The target is the alpha subunit of protein farnesyltransferase/geranylgeranyltransferase type-1 (RAM2) from Saccharomyces cerevisiae.

Target sequence: MEEYDYSDVKPLPIETDLQDELCRIMYTEDYKRLMGLARALISLNELSPRALQLTAEIIDVAPAFYTIWNYRFNIVRHMMSESEDTVLYLNKELDWLDEVTLNNPKNYQIWSYRQSLLKLHPSPSFKRELPILKLMIDDDSKNYHVWSYRKWCCLFFSDFQHELAYASDLIETDIYNNSAWTHRMFYWVNAKDVISKVELADELQFIMDKIQLVPQNISPWTYLRGFQELFHDRLQWDSKVVDFATTFIGDVLSLPIGSPEDLPEIESSYALEFLAYHWGADPCTRDNAVKAYSLLAIKYDPIRKNLWHHKINNLN

Starting nanobody, numbered sequentially along the chain: EVQLVESGGGLVQAGGSLRLFCAASKFLFKIWAMAWLRQAPGKRREWVATIRSEGSTYYADSVKDRFTISRDNAKNTVSLQMNSLKPEDTAIYFCARDVTKPWDALGTEFDHWGQGTQVTVSS

Structure prediction before any mutation:
């Protein structure tokens, strides 16, 4: 590894029109040497084992530098084409990338590079991706980059076999984990061409059970609304979800709108918001929607009162 | 490239014990399930035991309660403690990286294994 000889390479300096002299002062001599060698090898279009090693050293100290990732990809593509075992070569690169991923869990360039490797791979495997995905999600179950990569894998491999169960397990562990709820919706949108009535009914029951456990959790209410919008024409749920949501607000809609101190506490302001949205979609129930939004503005969510007044103004 | 190097094999009498070691390098060991396989003379390679990254262990019926798989993520090692050895345990034992999906039957897919270490159990 450190045995490569660069004595034939003349390092290229940073160009004189680099605009920030203060940024130059922050560079170490080792960094300047590595970058000078990289600029020289890139200009020669050298696609060699020593160039590959040089990119690894630079990624270790500067993992956000896009040009080095692109150069490494070109080296890997060239060297794999000369390899007797292309699959083994690319799997070795993925194993190296696992180490880099551990040290840089939020760097999107790593995940983009990983996608490029899988697209190049003659025999890519979702099962080989599962160990690094598990590590990264277990470490930070809300890491957007890791979740985005997992969704890409599901689509790339056309494999959703266990994604519903996976999302369910994460919701059981932390019912507030919005990334797990979002991934559950991703499953229903992408995994099947046809969703059965039984599956839709079971999903509604799952949502209602999770709301019952923690009524003031925004994630399942937002999920319920999104599920309704996507599958409305196949659901017979109007009275069932209205009745269910109503249980979390008591009889507050039958009370006169007075001062906030005269109104009772409710189990869920999100239930009231959901009902307002539902009733606002139908002219026959518009008055109920106006009252629900008014109550949100006055007491149950006054921080967002301008939103609620806007919603009232937009009802037709 | 993934490197798996087995050691600790040898000749032992029936009823005896032996401890195998596997040194792993060139991959992020702690995220992978690891397994022991064995191949008796004239037979196909068979799965013996798997240890998952979180420490869960699984065994073939033929070795259950006699063998114990363990791992040390700090040293990148996998061990197999073999007790109450029988002549039918005579085989070359291989350390392997287990790529079986979590929801599939355990010990069915491996992408790398070592050269193996010979275990011979005399009567």
């Amino acid at each position: 590894m450190e045995e490569y000889d660069y004595s034939d390479v003349k390092p290229l300096p940073i160009e004189t029109d680099l605009q920030d002299e203060l940024c130059r002062i922050m560079y170490t001599e080792d960094y300047k040497r590595l970058m000078g060698l990289a600029r020289a090898l890139i200009s020669l279009n050298e696609l060699s084992p020593r160039a590959l090693q040089l990119t690894a050293e630079i990624i270790d100290v500067a993992p956000a530098f896009y040009t080095i990732w692109n150069y490494r990809f070109n080296i890997v593509r060239h060297m794999m084409s000369e390899s007797e075992d292309t699959v083994l070569y690319l799997n070795k690169e993925l194993d190296w990338l696992d180490e880099v991923t551990l040290n840089n869990p939020k760097n999107y360039q790593i995940w983009s590079y990983r996608q490029s490797l899988l697209k190049l791979h003659p025999s890519p495997s979702f099962k080989r991706e599962l160990p690094i995905l598990k590590l990264m999600i277990d470490d930070d179950s809300k890491n957007y980059h890791v979740w985005s990569y997992r969704k890409w894998c599901c689509l790339f491999f056309s494999d959703f076999q266990h994604e519903l169960a996976y999302a369910s397990d994460l919701i059981e562990t932390d019912i507030y984990n919005n990334s797990a709820w979002t991934h559950r919706m991703f499953y229903w949108v992408n995994a099947k061409d046809v969703i059965s009535k039984v599956e839709l009914a079971d999903e509604l029951q799952f949502i209602m059970d999770k709301i019952q456990l923690v009524p003031q959790n925004i994630s399942p209410w937002t999920y319920l609304r999104g599920f309704q919008e996507l599958f409305h024409d196949r659901l017979q749920w109007d009275s069932k979800v209205v009745d269910f949501a109503t249980t979390f607000i008591g009889d507050v809609l039958s009370l006169p709108i007075g001062s906030p101190e005269d109104l009772p506490e409710i189990e869920s302001s999100y239930a009231l918001e959901f009902l307002a949205y539902h009733w606002g979609a139908d002219p026959c129930t518009r008055d109920n929607a106006v009252k629900a939004y008014s109550l949100l503005a006055i007491k149950y969510d006054p921080i967002r009162k301008n939103l609620w007044h806007h919603k009232i103004n937009n009802l037709n | 490239e993934v490197q798996l190097v087995e050691s600790g094999g040898g000749l032992v009498q029936a009823g005896g014990s032996l401890r195998l070691f596997c040194a792993a390098s060139k991959f992020l060991f702690k995220i992978w399930a690891m397994a022991w396989l064995r191949q008796a003379p004239g037979k196909r390679r068979e799965w013996v035991a798997t240890i998952r990254s979180e420490g869960s262990t699984y065994y073939a019926d033929s070795v259950k309660d006699r063998f114990t798989i363990s791992r040390d993520n700090a040293k990148n090692t996998v061990s197999l403690q073999m007790n109450s050895l029988k002549p039918e345990d005579t085989a070359i034992y291989f350390c392997a990286r287990d790529v079986t999906k979590p929801w599939d039957a355990l010990g069915t897919e491996f992408d790398h294994w070592g050269q193996g270490t010979q275990v011979t159990v005399s009567s």

All structures and binding outcomes here are computer predictions, not measurements.

## R97K

The binder's R97, in CDR3, forms a salt bridge with target D95 and sits near the like-charged R128. Would you expect R97K to loosen the binder's hold?

Yes, the predicted hold loosens sharply, leaving no reliable pose. Lysine keeps the charge, so arginine's reach and forked, hydrogen-bonding tip probably matter too.

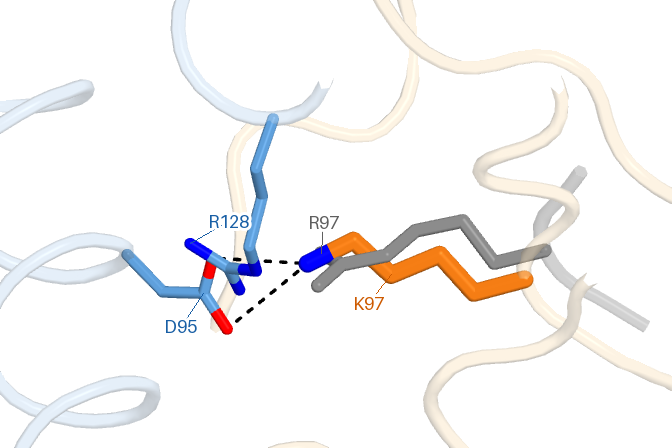
R97K beside target D95 and R128, with the old side chain gray, the new one orange and target residues blue. The close-ups each come from a single predicted structure, whose polar contacts are dashed; the discussion ignores those that don't recur across predictions.

## W32F

In CDR1, the binder's W32 rests against target R128 and P131. Would W32F likely compromise the hold?

Yes, severely, and the model can no longer place the binder with confidence. Phenylalanine is still aromatic, but its smaller ring may cover too little of the proline and arginine.

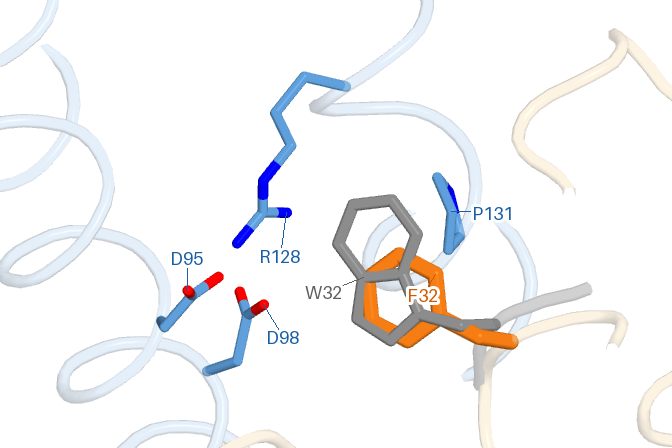
W32F with target D95, D98, R128 and P131.

## L28H+E109W+H112A

The binder's L28, in CDR1, touches target D98, E99 and L102, with a backbone hydrogen bond to E99. In CDR3, E109 pairs with target K127, and H112 grazes target L88. Does L28H+E109W+H112A sacrifice binding strength?

Yes, predicted strength falls steeply, and no dependable pose emerges. Losing a greasy contact and a salt bridge could both hurt, but their effects can't be separated here.

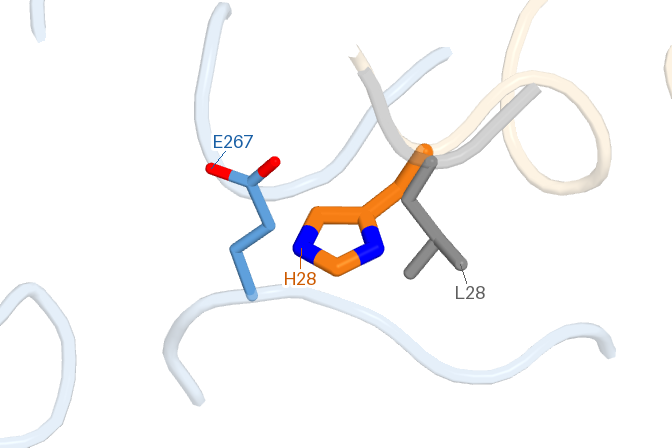
L28H with target E267, the old binder overlaid on the new pose.

## E109M

The binder's E109 both lies against target K127 and forms a salt bridge with it. Would you expect E109M alone to loosen the hold?

Yes, the modelled hold is far looser, with no convincing pose. Methionine is similar in length but neutral, which suggests that the negative charge is what counts.

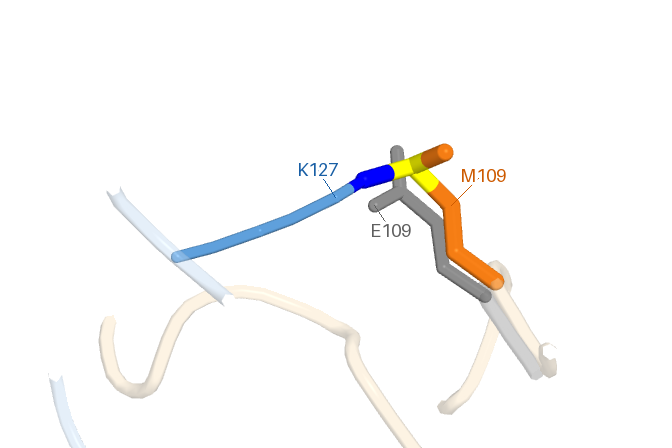
E109M with target K127.

## L28V+W103Y+H112Y

The binder's L28 lies against target D98, E99 and L102, while its H112 skims target L88. In CDR3, W103 touches target L130 and hydrogen-bonds to H162. Would L28V+W103Y+H112Y compromise the hold?

Unlikely; the predicted hold tightens, and this variant becomes the running best. V28 keeps the same neighbors without the backbone hydrogen bond. Y103 settles against target H162, A165, Y166 and D169, hydrogen-bonding to D169, and Y112 brushes target N91 and D95.

Elsewhere, binder K101 gains contact with target L130 and H162, binder D104 hydrogen-bonds to H162, and binder F27 eases off target D95. Tyrosine's ring and hydroxyl plausibly suit the helix around target D169, though no single mutation can take the credit.

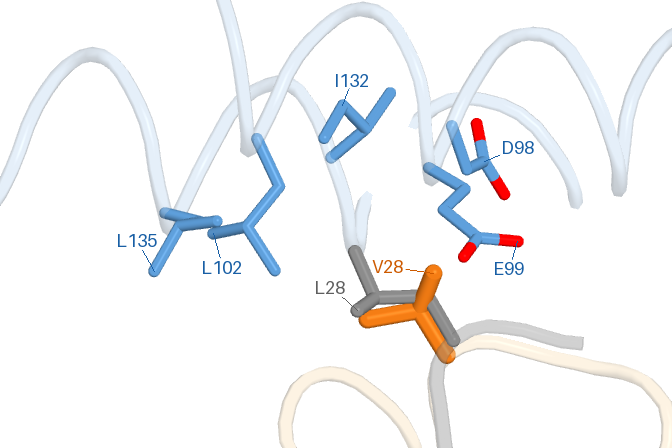
L28V with target D98, E99, L102, I132 and L135.

## K101D

The binder's K101, in CDR3, touches target K127, L130 and H162 and forms a salt bridge with D159. Does reversing its charge with K101D sacrifice binding strength?

No, computed strength is roughly preserved, and the running best keeps K101. D101 hydrogen-bonds to target H162, while binder F27, V99 and P102 gain contact with target D95, R128 and L130, respectively. These gains may offset the lost salt bridge and binder Y103's lost contacts, including its bond to target D169.

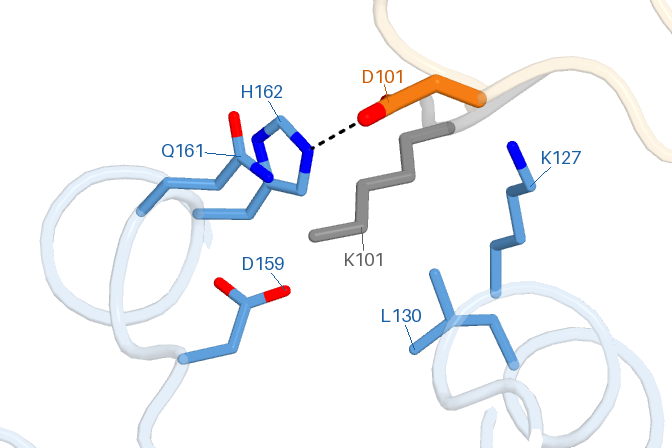
K101D with target K127, L130, D159, Q161 and H162.

## F27L+V28L

In CDR1, F27 now only skims target D95, and V28 sits against target D98, E99 and L102. Would you expect F27L+V28L to loosen the hold?

Yes, the predicted hold loosens greatly, and the pose becomes uncertain. The starting binder accommodates L28, so suspicion falls on losing the ring of F27, although that mutation isn't tested alone.

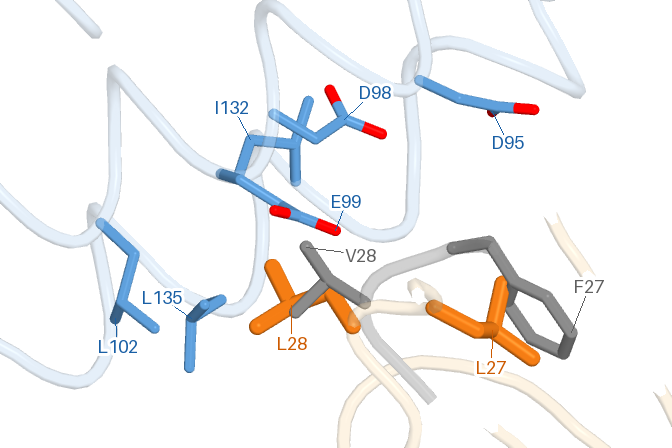
F27L+V28L with target D95, D98, E99, L102, I132 and L135.

## V28L+R97G+Y103W

The binder's V28 meets the patch around target E99, its R97 pairs with target D95, and its Y103 bonds to target D169. Would V28L+R97G+Y103W likely compromise the hold?

Yes, badly, according to the model, which finds no trustworthy pose. Two mutations restore starting residues, leaving R97G as the likeliest cause. Glycine removes the salt bridge and may make the loop floppier, and R97K already marks this position as sensitive.

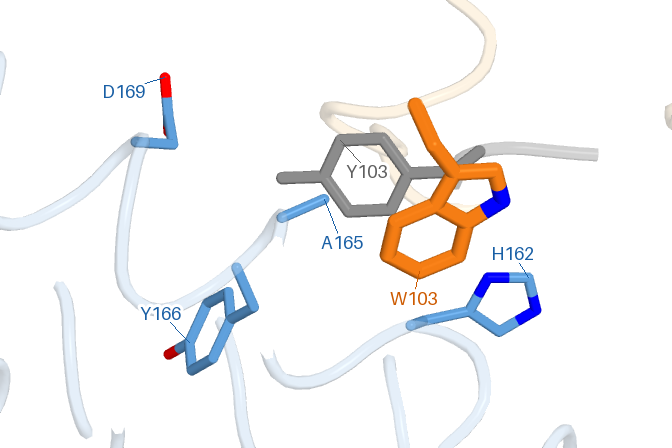
Y103W with target H162, A165, Y166 and D169.

## V28K

The binder's V28 touches two acidic target residues, D98 and E99, along with the hydrophobic L102. Does V28K sacrifice binding strength?

Yes, predicted strength drops a long way, with no reliable placement. Nearby acids don't guarantee a salt bridge, and lysine may be too long or too costly to bury here.

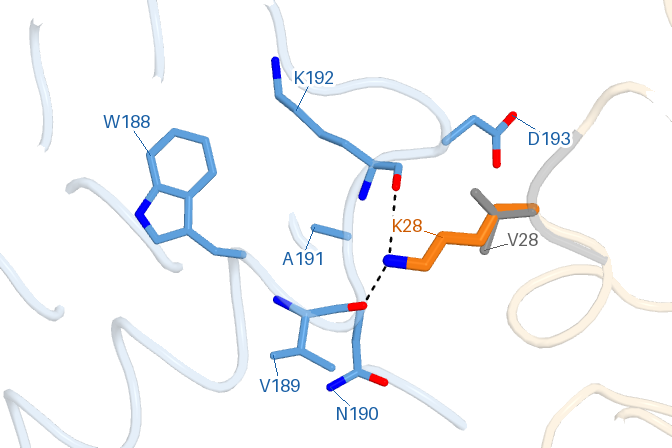
V28K with target residues W188 through D193, the old binder overlaid on the new pose.

## K101T

The binder's K101 reaches target D159 while lying against K127, L130 and H162. Would you expect K101T to loosen the hold?

No, the modelled hold tightens, and K101T joins the running best. T101 touches only target L130. Binder D104 gains a salt bridge with target K127, and binder F27 and Y112 engage target D95, the latter by a hydrogen bond. Some packing by binder D104 and E109 is lost.

Removing a positive charge beside target K127 may help. Aspartate removes it too without a net gain, so being small and neutral seems to be the useful combination.

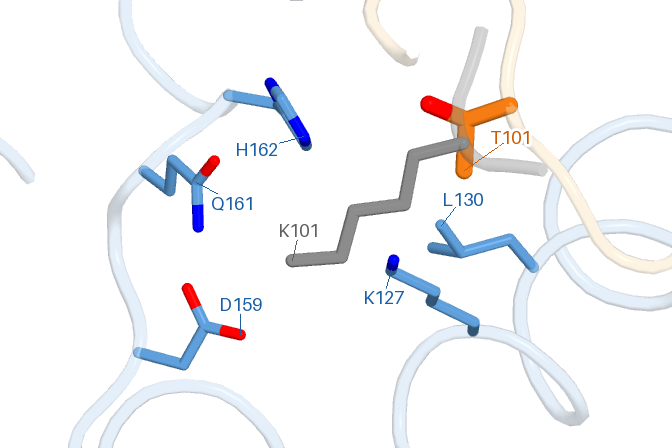
K101T with target K127, L130, D159, Q161 and H162.

## V28Y

In the running best, V28 rests on target D98 and E99. Would V28Y compromise the hold?

Yes, the predicted hold is much weaker. Y28 touches target L102 instead, binder I31 loses target D98, and binder T101 loses target L130. The bulky ring probably nudges the binder out of its close fit.

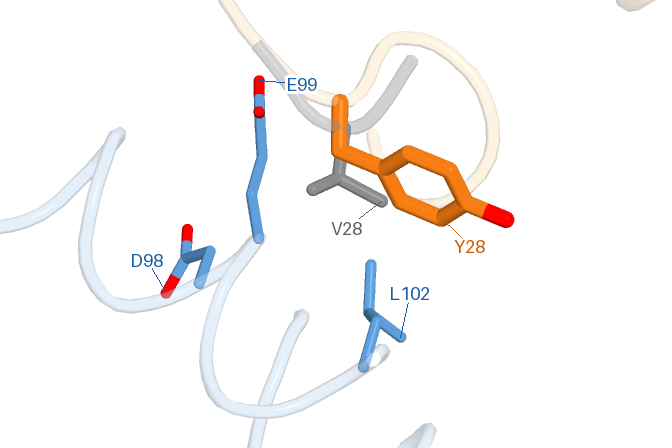
V28Y with target D98, E99 and L102.

## V99L

The binder's V99, in CDR3, makes only glancing contact with target K127. Does V99L sacrifice binding strength?

No, computed strength improves slightly, and the mutation is carried forward. L99 brushes target K127 and R128, while binder T101 leaves target L130 and binder Y112 loses its bond to target D95. Leucine's extra reach may help, but the contacts don't clearly explain the gain.

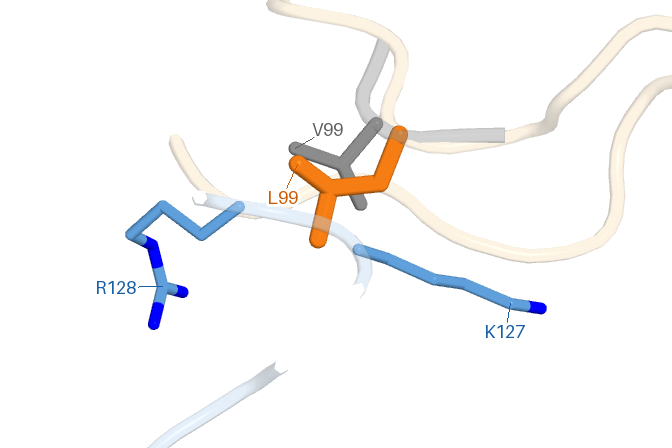
V99L with target K127 and R128.

## V28N+I31M+D104W

In CDR1, V28 touches target D98, E99 and L102, and I31 nestles among target D98, P131, I132 and L135. In CDR3, D104 pairs with target K127 and hydrogen-bonds to H162. Would you expect V28N+I31M+D104W to loosen the hold?

Yes, the predicted hold is far looser, without a credible pose. Added polarity at 28, a more flexible chain at 31 and bulk in place of charge at 104 could each contribute.

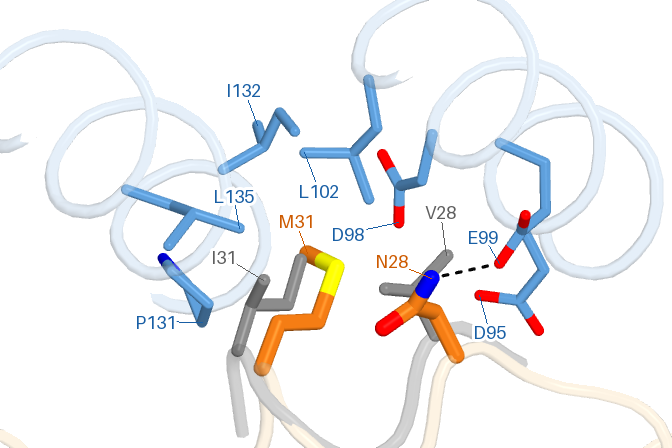
V28N+I31M with target D95, D98, E99, L102, P131, I132 and L135.

## D111Q

The binder's D111, in CDR3, forms a salt bridge with target R128. Would D111Q compromise the hold?

Unlikely; the modelled hold stays about the same, and the running best keeps D111. Q111 only grazes target N91 and R128, so this salt bridge appears dispensable.

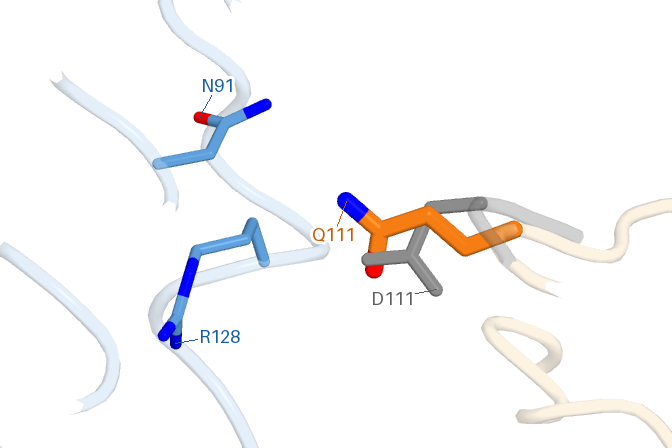
D111Q with target N91 and R128.

## What this target wants

The best design overall is L28V+V99L+K101T+W103Y+H112Y, predicted to bind far better than the start.

Final sequence: EVQLVESGGGLVQAGGSLRLFCAASKFVFKIWAMAWLRQAPGKRREWVATIRSEGSTYYADSVKDRFTISRDNAKNTVSLQMNSLKPEDTAIYFCARDLTTPYDALGTEFDYWGQGTQVTVSS

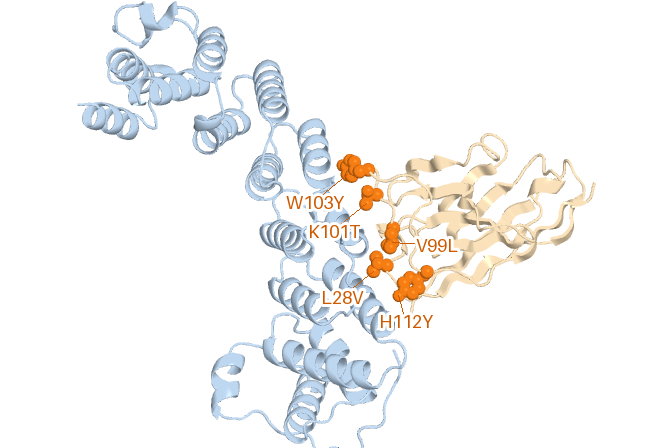
The final complex, with the target pale blue, the binder pale orange and side chains that differ from the start as orange spheres.

In the binder's CDR1, the predictions favor tryptophan at 32 against target R128 and P131, and a compact hydrophobic residue such as valine at 28 beside target L102. Binder F27 and I31 extend this surface and look worth keeping, though neither is mutated alone.

In CDR3, they favor arginine at 97 facing target D95, glutamate at 109 facing target K127, and a small, neutral threonine at 101. Leucine at 99 adds a little. Binder Y103 and D104 make polar contacts with target D169, H162 and K127, but their support comes only from combined mutations.

The changes to avoid, going by the predictions, are shrinking the ring at 32, putting lysine or tyrosine at 28, replacing R97 even with lysine, and trading E109 for a hydrophobic residue. Salt bridges need judging one by one: those from binder R97 and E109 appear central, while those from K101 and D111 can go at little or no predicted cost.